Biochemist: The target is a TNase-like domain-containing protein from Enterovibrio, possibly just one domain of it: MSFMSWAESTIHQFPATLVKVVDGDTFRMLLEVYPRQFNEVDVRLYGIDAPESRRGSKQGMPIPECEIELGKAVTQHIDSILDNADSLMVNNIDPSKTKFAGRIVGDVWFESDGIEMSVAEYLLEQNLVVPYYGGKRSIWDCDQITR

The starting binder is a nanobody, numbered sequentially rather than by an antibody scheme: QVQLQESGGGLVQAGGSLRLSCAASGNTFSIFGYGWYRQAPGKERELVASIFVLDNTNYADSVKGRFTISRDNAKNTVYLQMNSLKPEDTAVYYCAAARYNYRGDARLRPSVYDYWGQGTQVTVSS

Modelled complex:
Amino acid sequence: MSFMSWAESTIHQFPATLVKVVDGDTFRMLLEVYPRQFNEVDVRLYGIDAPESRRGSKQGMPIPECEIELGKAVTQHIDSILDNADSLMVNNIDPSKTKFAGRIVGDVWFESDGIEMSVAEYLLEQNLVVPYYGGKRSIWDCDQITR
Amino acid sequence: QVQLQESGGGLVQAGGSLRLSCAASGNTFSIFGYGWYRQAPGKERELVASIFVLDNTNYADSVKGRFTISRDNAKNTVYLQMNSLKPEDTAVYYCAAARYNYRGDARLRPSVYDYWGQGTQVTVSS
Repeated sequence: MSFMSWAESTIHQFPATLVKVVDGDTFRMLLEVYPRQFNEVDVRLYGIDAPESRRGSKQGMPIPECEIELGKAVTQHIDSILDNADSLMVNNIDPSKTKFAGRIVGDVWFESDGIEMSVAEYLLEQNLVVPYYGGKRSIWDCDQITR
Repeated sequence: QVQLQESGGGLVQAGGSLRLSCAASGNTFSIFGYGWYRQAPGKERELVASIFVLDNTNYADSVKGRFTISRDNAKNTVYLQMNSLKPEDTAVYYCAAARYNYRGDARLRPSVYDYWGQGTQVTVSS
């Protein structure tokens, strides 16, 4: 039991490899859904909303440049972590939130040198993302984004 | 798992400068935040400076404007540049690593740091 802590529910856990970090809360991954059978999917992290990394509008307002800068930095940081991880795992897939083939909502875990962490929990505890469970998306306050 | 090794300590005259280095082992360097602590004889260990993910830095009031913390992810190394040194900066300096960027007073507590180096002596003569 303890030697399989991040894989306690093997029926609902998929070994994964990173294809691309799309943004701070969405990763393109190759999931091993059956031995030697792989699906390429975009995994949207459950429970968080990352700062936007592209120009555009949110709630009728231009996305602040400070949010875009933060979103790019968060994306780059996650890319480094997941590229250097010893292993990746996807679990807790929410079938009710899958909108089309190739995109799912769930949890991503990484392991590096015996350290196992949820990506969403890690980002929340680093204060890089905000909790999100649907509804109105947050706008980052540039006065709260400090160096 | 993570091993931290400090270097760059030594004897320096008041007003001088030193640069401390903290080399970290393994491939987890970039996921952690780092702090420099110091402990003078007969005193408690105190936070000097910390650097967290995306270069989120904090300094003790006693060192603001004199000390600069930085990191080089390519070298897995954290630095403490110490300028305008004073005799009261004399202490053993320790590097520490933490998984999470705790807010408020929690980040001052040594207990929130998971890994510690062995320390390097800094002595500032008057």

Where does it sit?

Structural biologist: Against the target's helices around His77 and Tyr122, the neighboring strands, and loops bearing Asp113 and Asn127. All structures and binding effects here are computed, not measured. Each step modifies the working design, the best so far; the substituted residues are the nanobody's, and their partners the target's.

Biochemist: First comes L54V/R99H. Leu54 in CDR2 rests on Ala73, His77 and Leu128; Arg99 in CDR3 lies against Met117, its backbone hydrogen-bonding to Gln126.

Structural biologist: The pair is inferior by the score, and no reliable pose emerges. Both side chains shorten, so either may fall short of its partners.

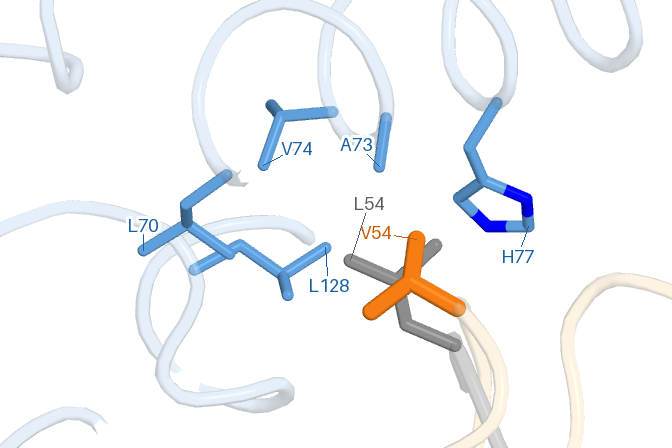
L54V near target Ala73, His77 and Leu128, with the old side chain gray, the new orange and target residues blue. Dashes in these pictures mark polar contacts in a single prediction; the text follows the consensus of the predictions, so the two can differ.

Biochemist: And S30R/F32L, in CDR1? Ser30 grazes His77 and Tyr122, while Phe32 leans on target Ile115.

Structural biologist: The predicted effect is strongly negative, leaving the placement uncertain. Losing the aromatic ring may matter, but the substitutions cannot be separated.

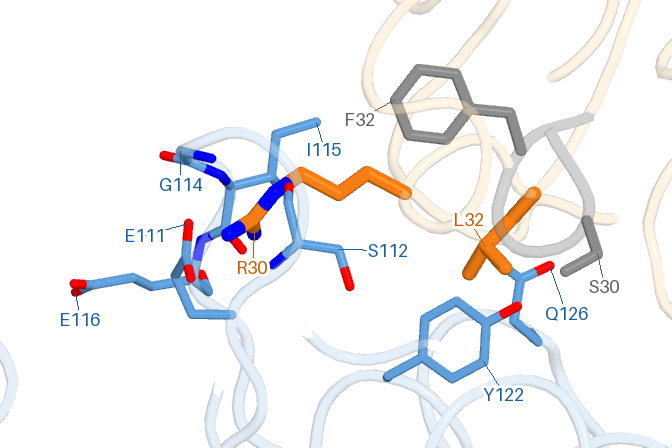
S30R/F32L overlaid on the earlier pose, near target Ile115 and Tyr122.

Biochemist: T28G removes the CDR1 side chain that nestles against Ser112 and Asp113.

Structural biologist: It is heavily disfavored by the calculation, which finds no convincing pose. Glycine probably sacrifices packing and loosens the loop.

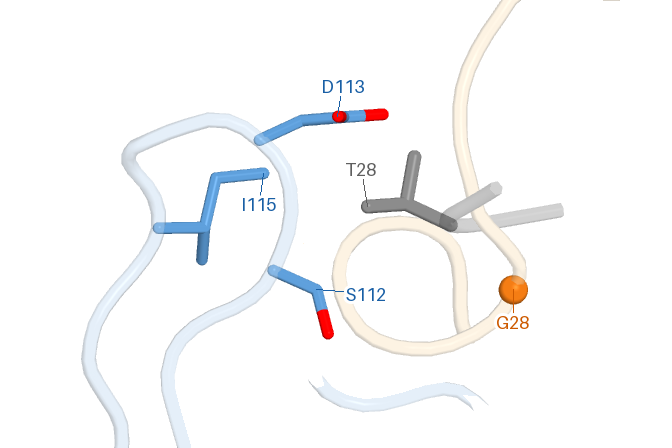
T28G overlaid on the earlier pose, beside target Ser112 and Asp113.

Biochemist: What about R103Y? This CDR3 arginine touches and hydrogen-bonds to Asn127.

Structural biologist: Tyrosine is far inferior by the score, with no dependable pose. A rigid ring may be unable to mimic arginine's flexible, polar reach.

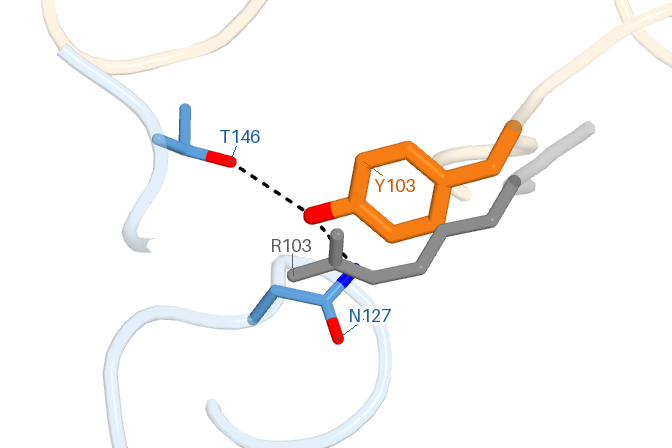
R103Y near target Asn127 and Thr146.

Biochemist: Next is N27Y/S30R. In CDR1, Asn27's backbone bonds to Asp113, and Ser30 skims His77 and Tyr122.

Structural biologist: The predicted effect is negative. Tyr27 retains the backbone bond, while Arg30 only brushes its neighbors, including Ser80. Elsewhere, binder Tyr100 loses Met117, though Val53 and Asn101 gain contacts. These mixed changes offer no clear explanation.

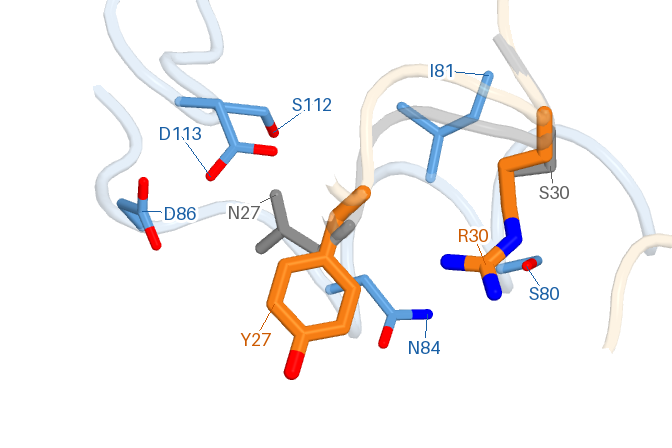
N27Y/S30R near target Ser80, Asn84 and Asp113.

Biochemist: R99P/Y115L changes two CDR3 residues: Arg99, contacting Met117 and Gln126, and the nanobody's Tyr115, which grazes the target's Ile115.

Structural biologist: They are strongly disfavored by the calculation, and the pose is unresolved. Proline lacks a backbone NH and could distort the loop, though Leu115 may contribute.

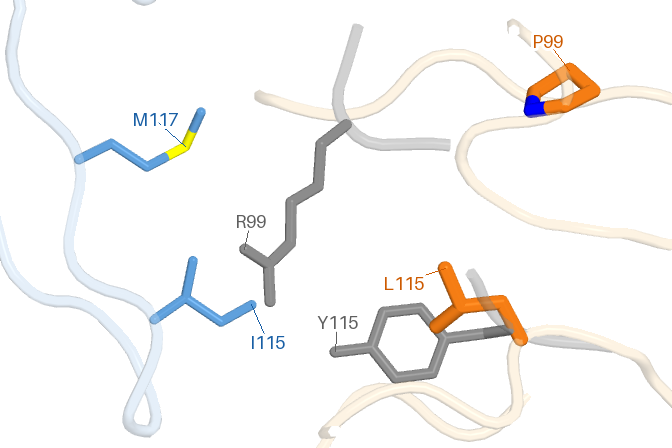
R99P/Y115L overlaid on the earlier pose, near target Ile115 and Met117.

Biochemist: N56E alters a CDR2 residue with no consistent partner.

Structural biologist: It is superior by the score and enters the working design. Glu56 just reaches Arg147, while binder Arg103 loses its hydrogen bond to Asn127. Charge attraction might help, but so faint a contact explains little.

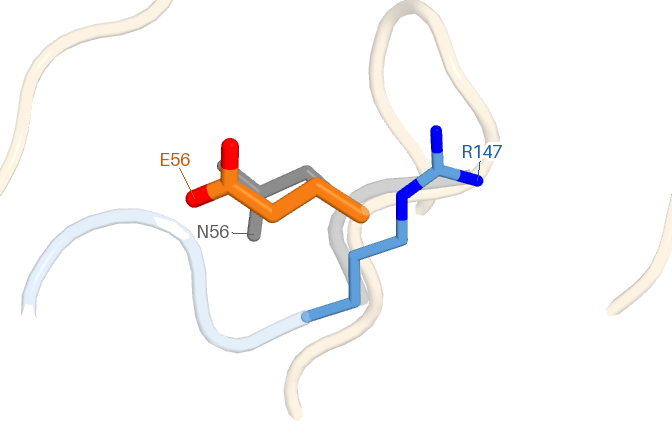
N56E near target Arg147.

Biochemist: Then S30R/Y115W? Ser30 lightly touches His77, Ser80 and Tyr122, and binder Tyr115 skims target Ile115.

Structural biologist: The predicted effect is positive, so both are kept. Arg30 hydrogen-bonds to Ser80, and Trp115 settles against target Ile115. Longer reach and a broader ring plausibly close gaps, but neither earns sole credit, especially given Arg30's earlier pairings.

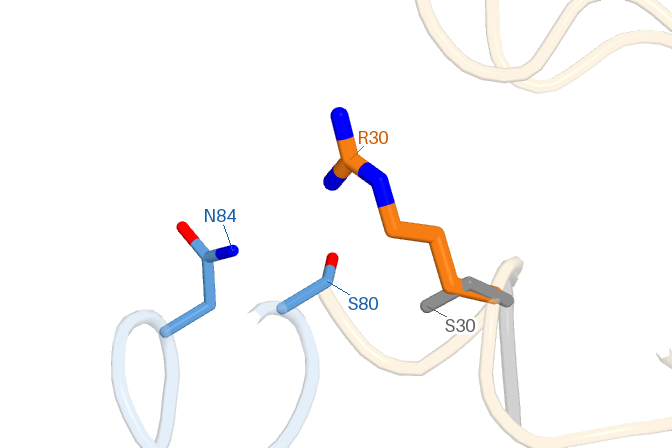
S30R near target Ser80 and Asn84.

Biochemist: Consider N101P in CDR3. Asn101 rests on Gln126, and its backbone bonds to Asn127 and the backbone of Glu125.

Structural biologist: Proline is markedly inferior by the score. The Gln126 contact survives, but both hydrogen bonds vanish. Its missing NH and constrained ring probably spoil the backbone pairing.

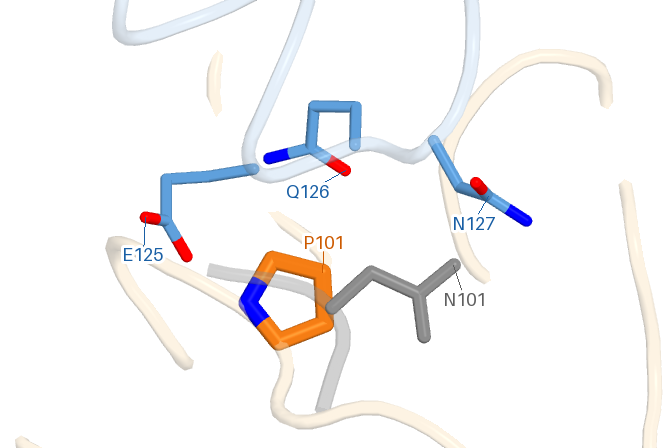
N101P beside target Glu125, Gln126 and Asn127.

Biochemist: Next door, Y100R replaces a ring lying across Met117 and Glu125.

Structural biologist: Arginine is favored by the calculation and joins the working design. It keeps only the Glu125 contact. Its guanidinium group may suit this acidic patch, although it forms no modelled salt bridge.

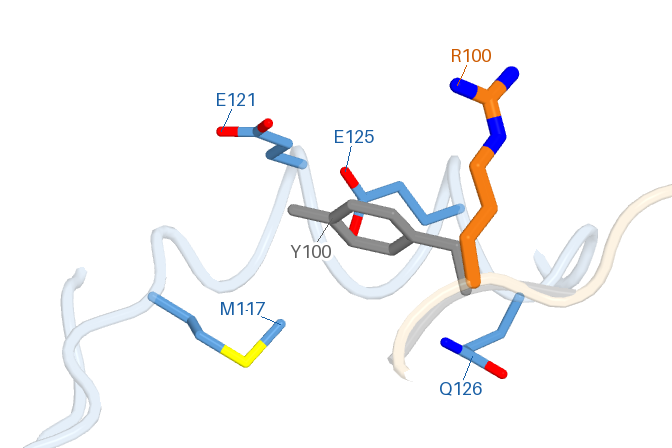
Y100R near target Met117, Glu121 and Glu125.

Biochemist: How about E56R/R100K? Glu56 currently lacks a steady partner, and Arg100 sits against Glu125.

Structural biologist: The predicted effect is sharply negative. Arg56 grazes Ile145, Thr146 and Arg147; Lys100 leaves Glu125 and merely brushes Gln126. Repulsion from Arg147 could be responsible, or lysine may not replace arginine despite sharing its charge.

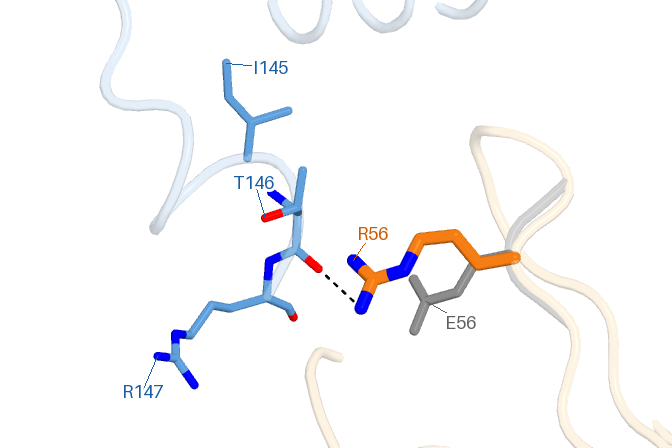
E56R near target Ile145, Thr146 and Arg147, with the old binder overlaid on the new pose.

Biochemist: Now N27W/R99Y. By this point Asn27 hydrogen-bonds to Asp86 and the Asn84 backbone as well as Asp113. Arg99 adds a Glu125 salt bridge to its Met117 and Gln126 contacts.

Structural biologist: This pair is far inferior by the score and has no trustworthy pose. Bulky rings probably cannot reproduce those polar side-chain interactions, though either could be at fault.

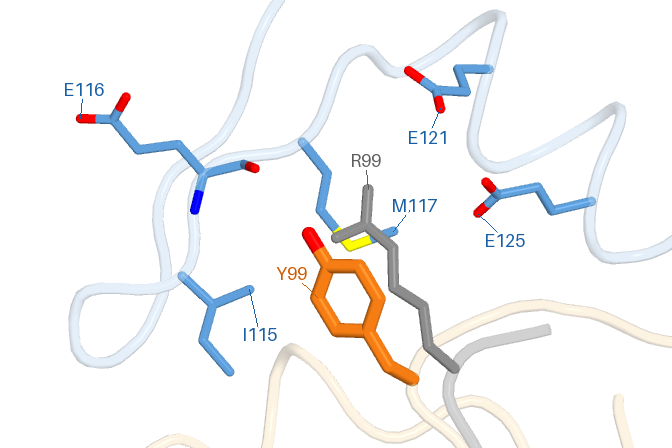
R99Y overlaid on the earlier pose, near target Met117, Glu121 and Glu125.

Biochemist: N27I changes only the asparagine linking Asn84, Asp86 and Asp113.

Structural biologist: It is disfavored by the calculation. Ile27 makes none of those bonds and scarcely touches Asp113. Binder Thr28 and Leu54 gain contacts, while Phe32 and Arg99 lose some packing. The spot seems to suit a small polar amide.

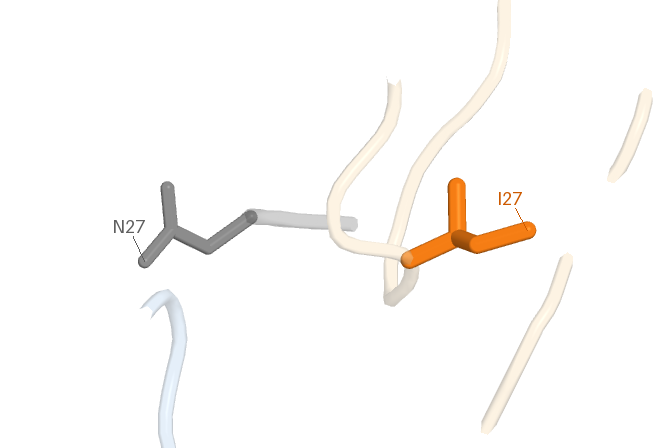
N27I, with the old binder overlaid on the new pose and no target residue close enough to draw.

Biochemist: And R99L alone, at the residue touching Met117, Glu125 and Gln126?

Structural biologist: The predicted effect is strongly negative, again without a settled pose. Leucine is greasy but cannot form the salt bridge. Every replacement here fares poorly, suggesting that arginine's length and charge matter.

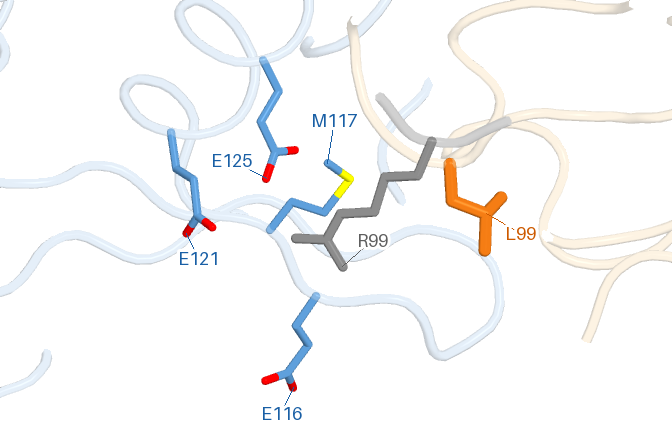
R99L overlaid on the earlier pose, near target Met117 and Glu125.

Biochemist: G26Y/F52Y involves two marginal contacts: Gly26 in CDR1 with Asp113, and Phe52 in CDR2 with Gln126.

Structural biologist: The result is much inferior by the score. Tyr26 still only grazes Asp113, and Tyr52 has no stable partner. Binder Arg103 gains Arg147, but Asn27 loses Asn84, Thr28 loses Ser112, and Val53 loses Leu128. Added bulk may shift the loops.

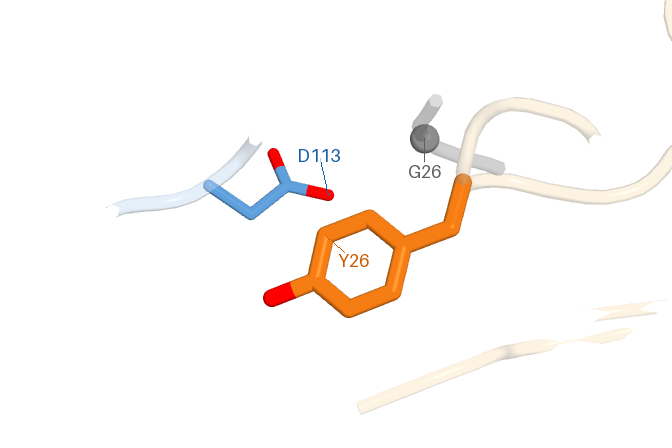
G26Y near target Asp113, with the old binder overlaid on the new pose.

Biochemist: What does R30P do, given Arg30's hydrogen bond to Ser80?

Structural biologist: It is heavily disfavored by the calculation. Pro30 rests on Tyr122 instead, and binder Asn27, Ile31 and Arg99 lose contacts with Asn84, Phe110 and Met117, respectively. Besides removing the Ser80 bond, proline probably reshapes CDR1.

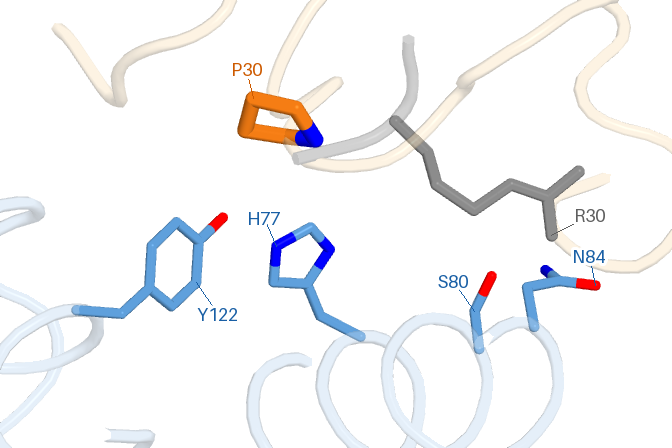
R30P near target His77, Ser80 and Tyr122.

Biochemist: Take G26L/N27D. Gly26 skims Asp113, and Asn27 bonds to Asn84, Asp86 and Asp113.

Structural biologist: Here the predicted effect is negative. Leu26 finds no lasting contact, Asp27 presses against the like-charged Asp113, and binder Arg30 loses its Ser80 bond. Repulsion is plausible, though replacing glycine may also hurt.

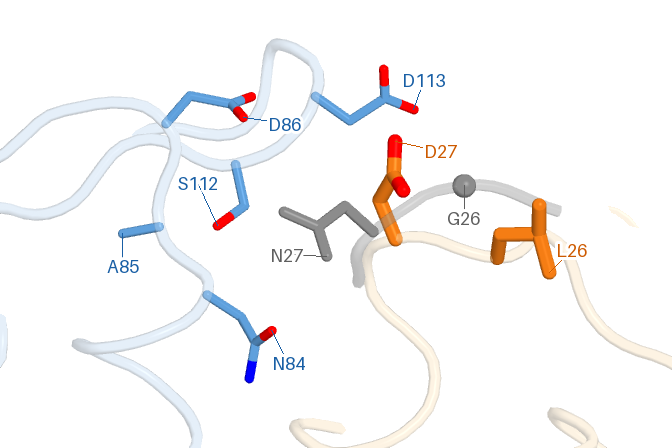
G26L/N27D near target Asn84, Asp86 and Asp113.

Biochemist: And R30S/R100G, at the arginines meeting Ser80 and Glu125?

Structural biologist: That combination is far inferior by the score. Ser30 just brushes His77, and Gly100 hardly touches Glu125 and Gln126. Both apparently lack the reach, though their shares of the loss are unknown.

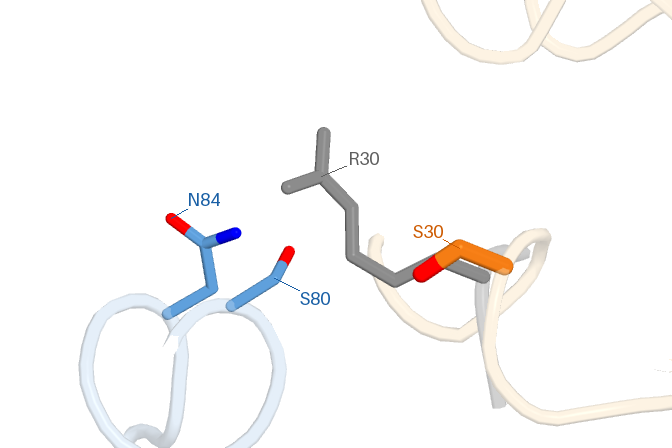
R30S near target Ser80 and Asn84.

Biochemist: Which design comes out best overall?

Structural biologist: The one carrying S30R/N56E/Y100R/Y115W, far superior to the start by the score, with a confidently predicted interface: QVQLQESGGGLVQAGGSLRLSCAASGNTFRIFGYGWYRQAPGKERELVASIFVLDETNYADSVKGRFTISRDNAKNTVYLQMNSLKPEDTAVYYCAAARRNYRGDARLRPSVYDWWGQGTQVTVSS

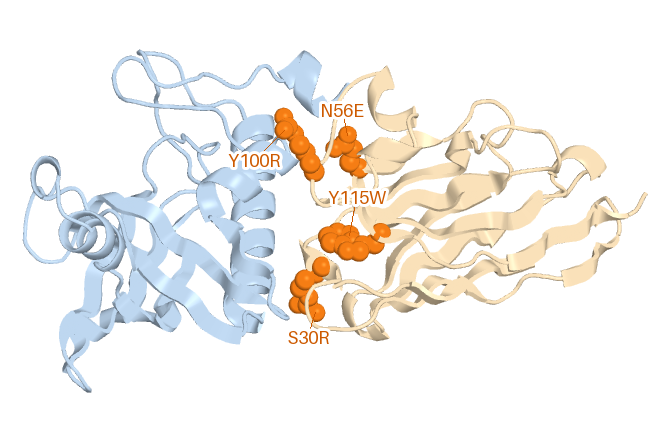
The final complex, with the target pale blue, the binder pale orange and side chains differing from the start as orange spheres.

Biochemist: So what does this target want from a binder?

Structural biologist: In CDR1, the predictions favor a small amide at 27 for target Asn84 and Asp86, threonine at 28 against Ser112 and Asp113, and arginine at 30 reaching Ser80. Hydrophobic binder residues supply the packing: Ile31 on Ile81, Phe110 and Tyr122, Phe32 on Ile115, and Val53 and Leu54 around His77 and Leu128.

In CDR3, they favor arginines at 99 and 100 by target Glu125, a backbone at 101 free to hydrogen-bond, and arginine at 103, whose Asn127 bond is back in the final model. Binder Glu56 and Trp115 are retained, though neither is among its firm contacts.

The predictions argue against proline at 30 or 101, glycine at 28, hydrophobic replacements at 27 or 99, and tyrosine at 103. Bulk at 26, an acid at 27 and a positive charge at 56 also look unfavorable, but that evidence comes only from paired substitutions.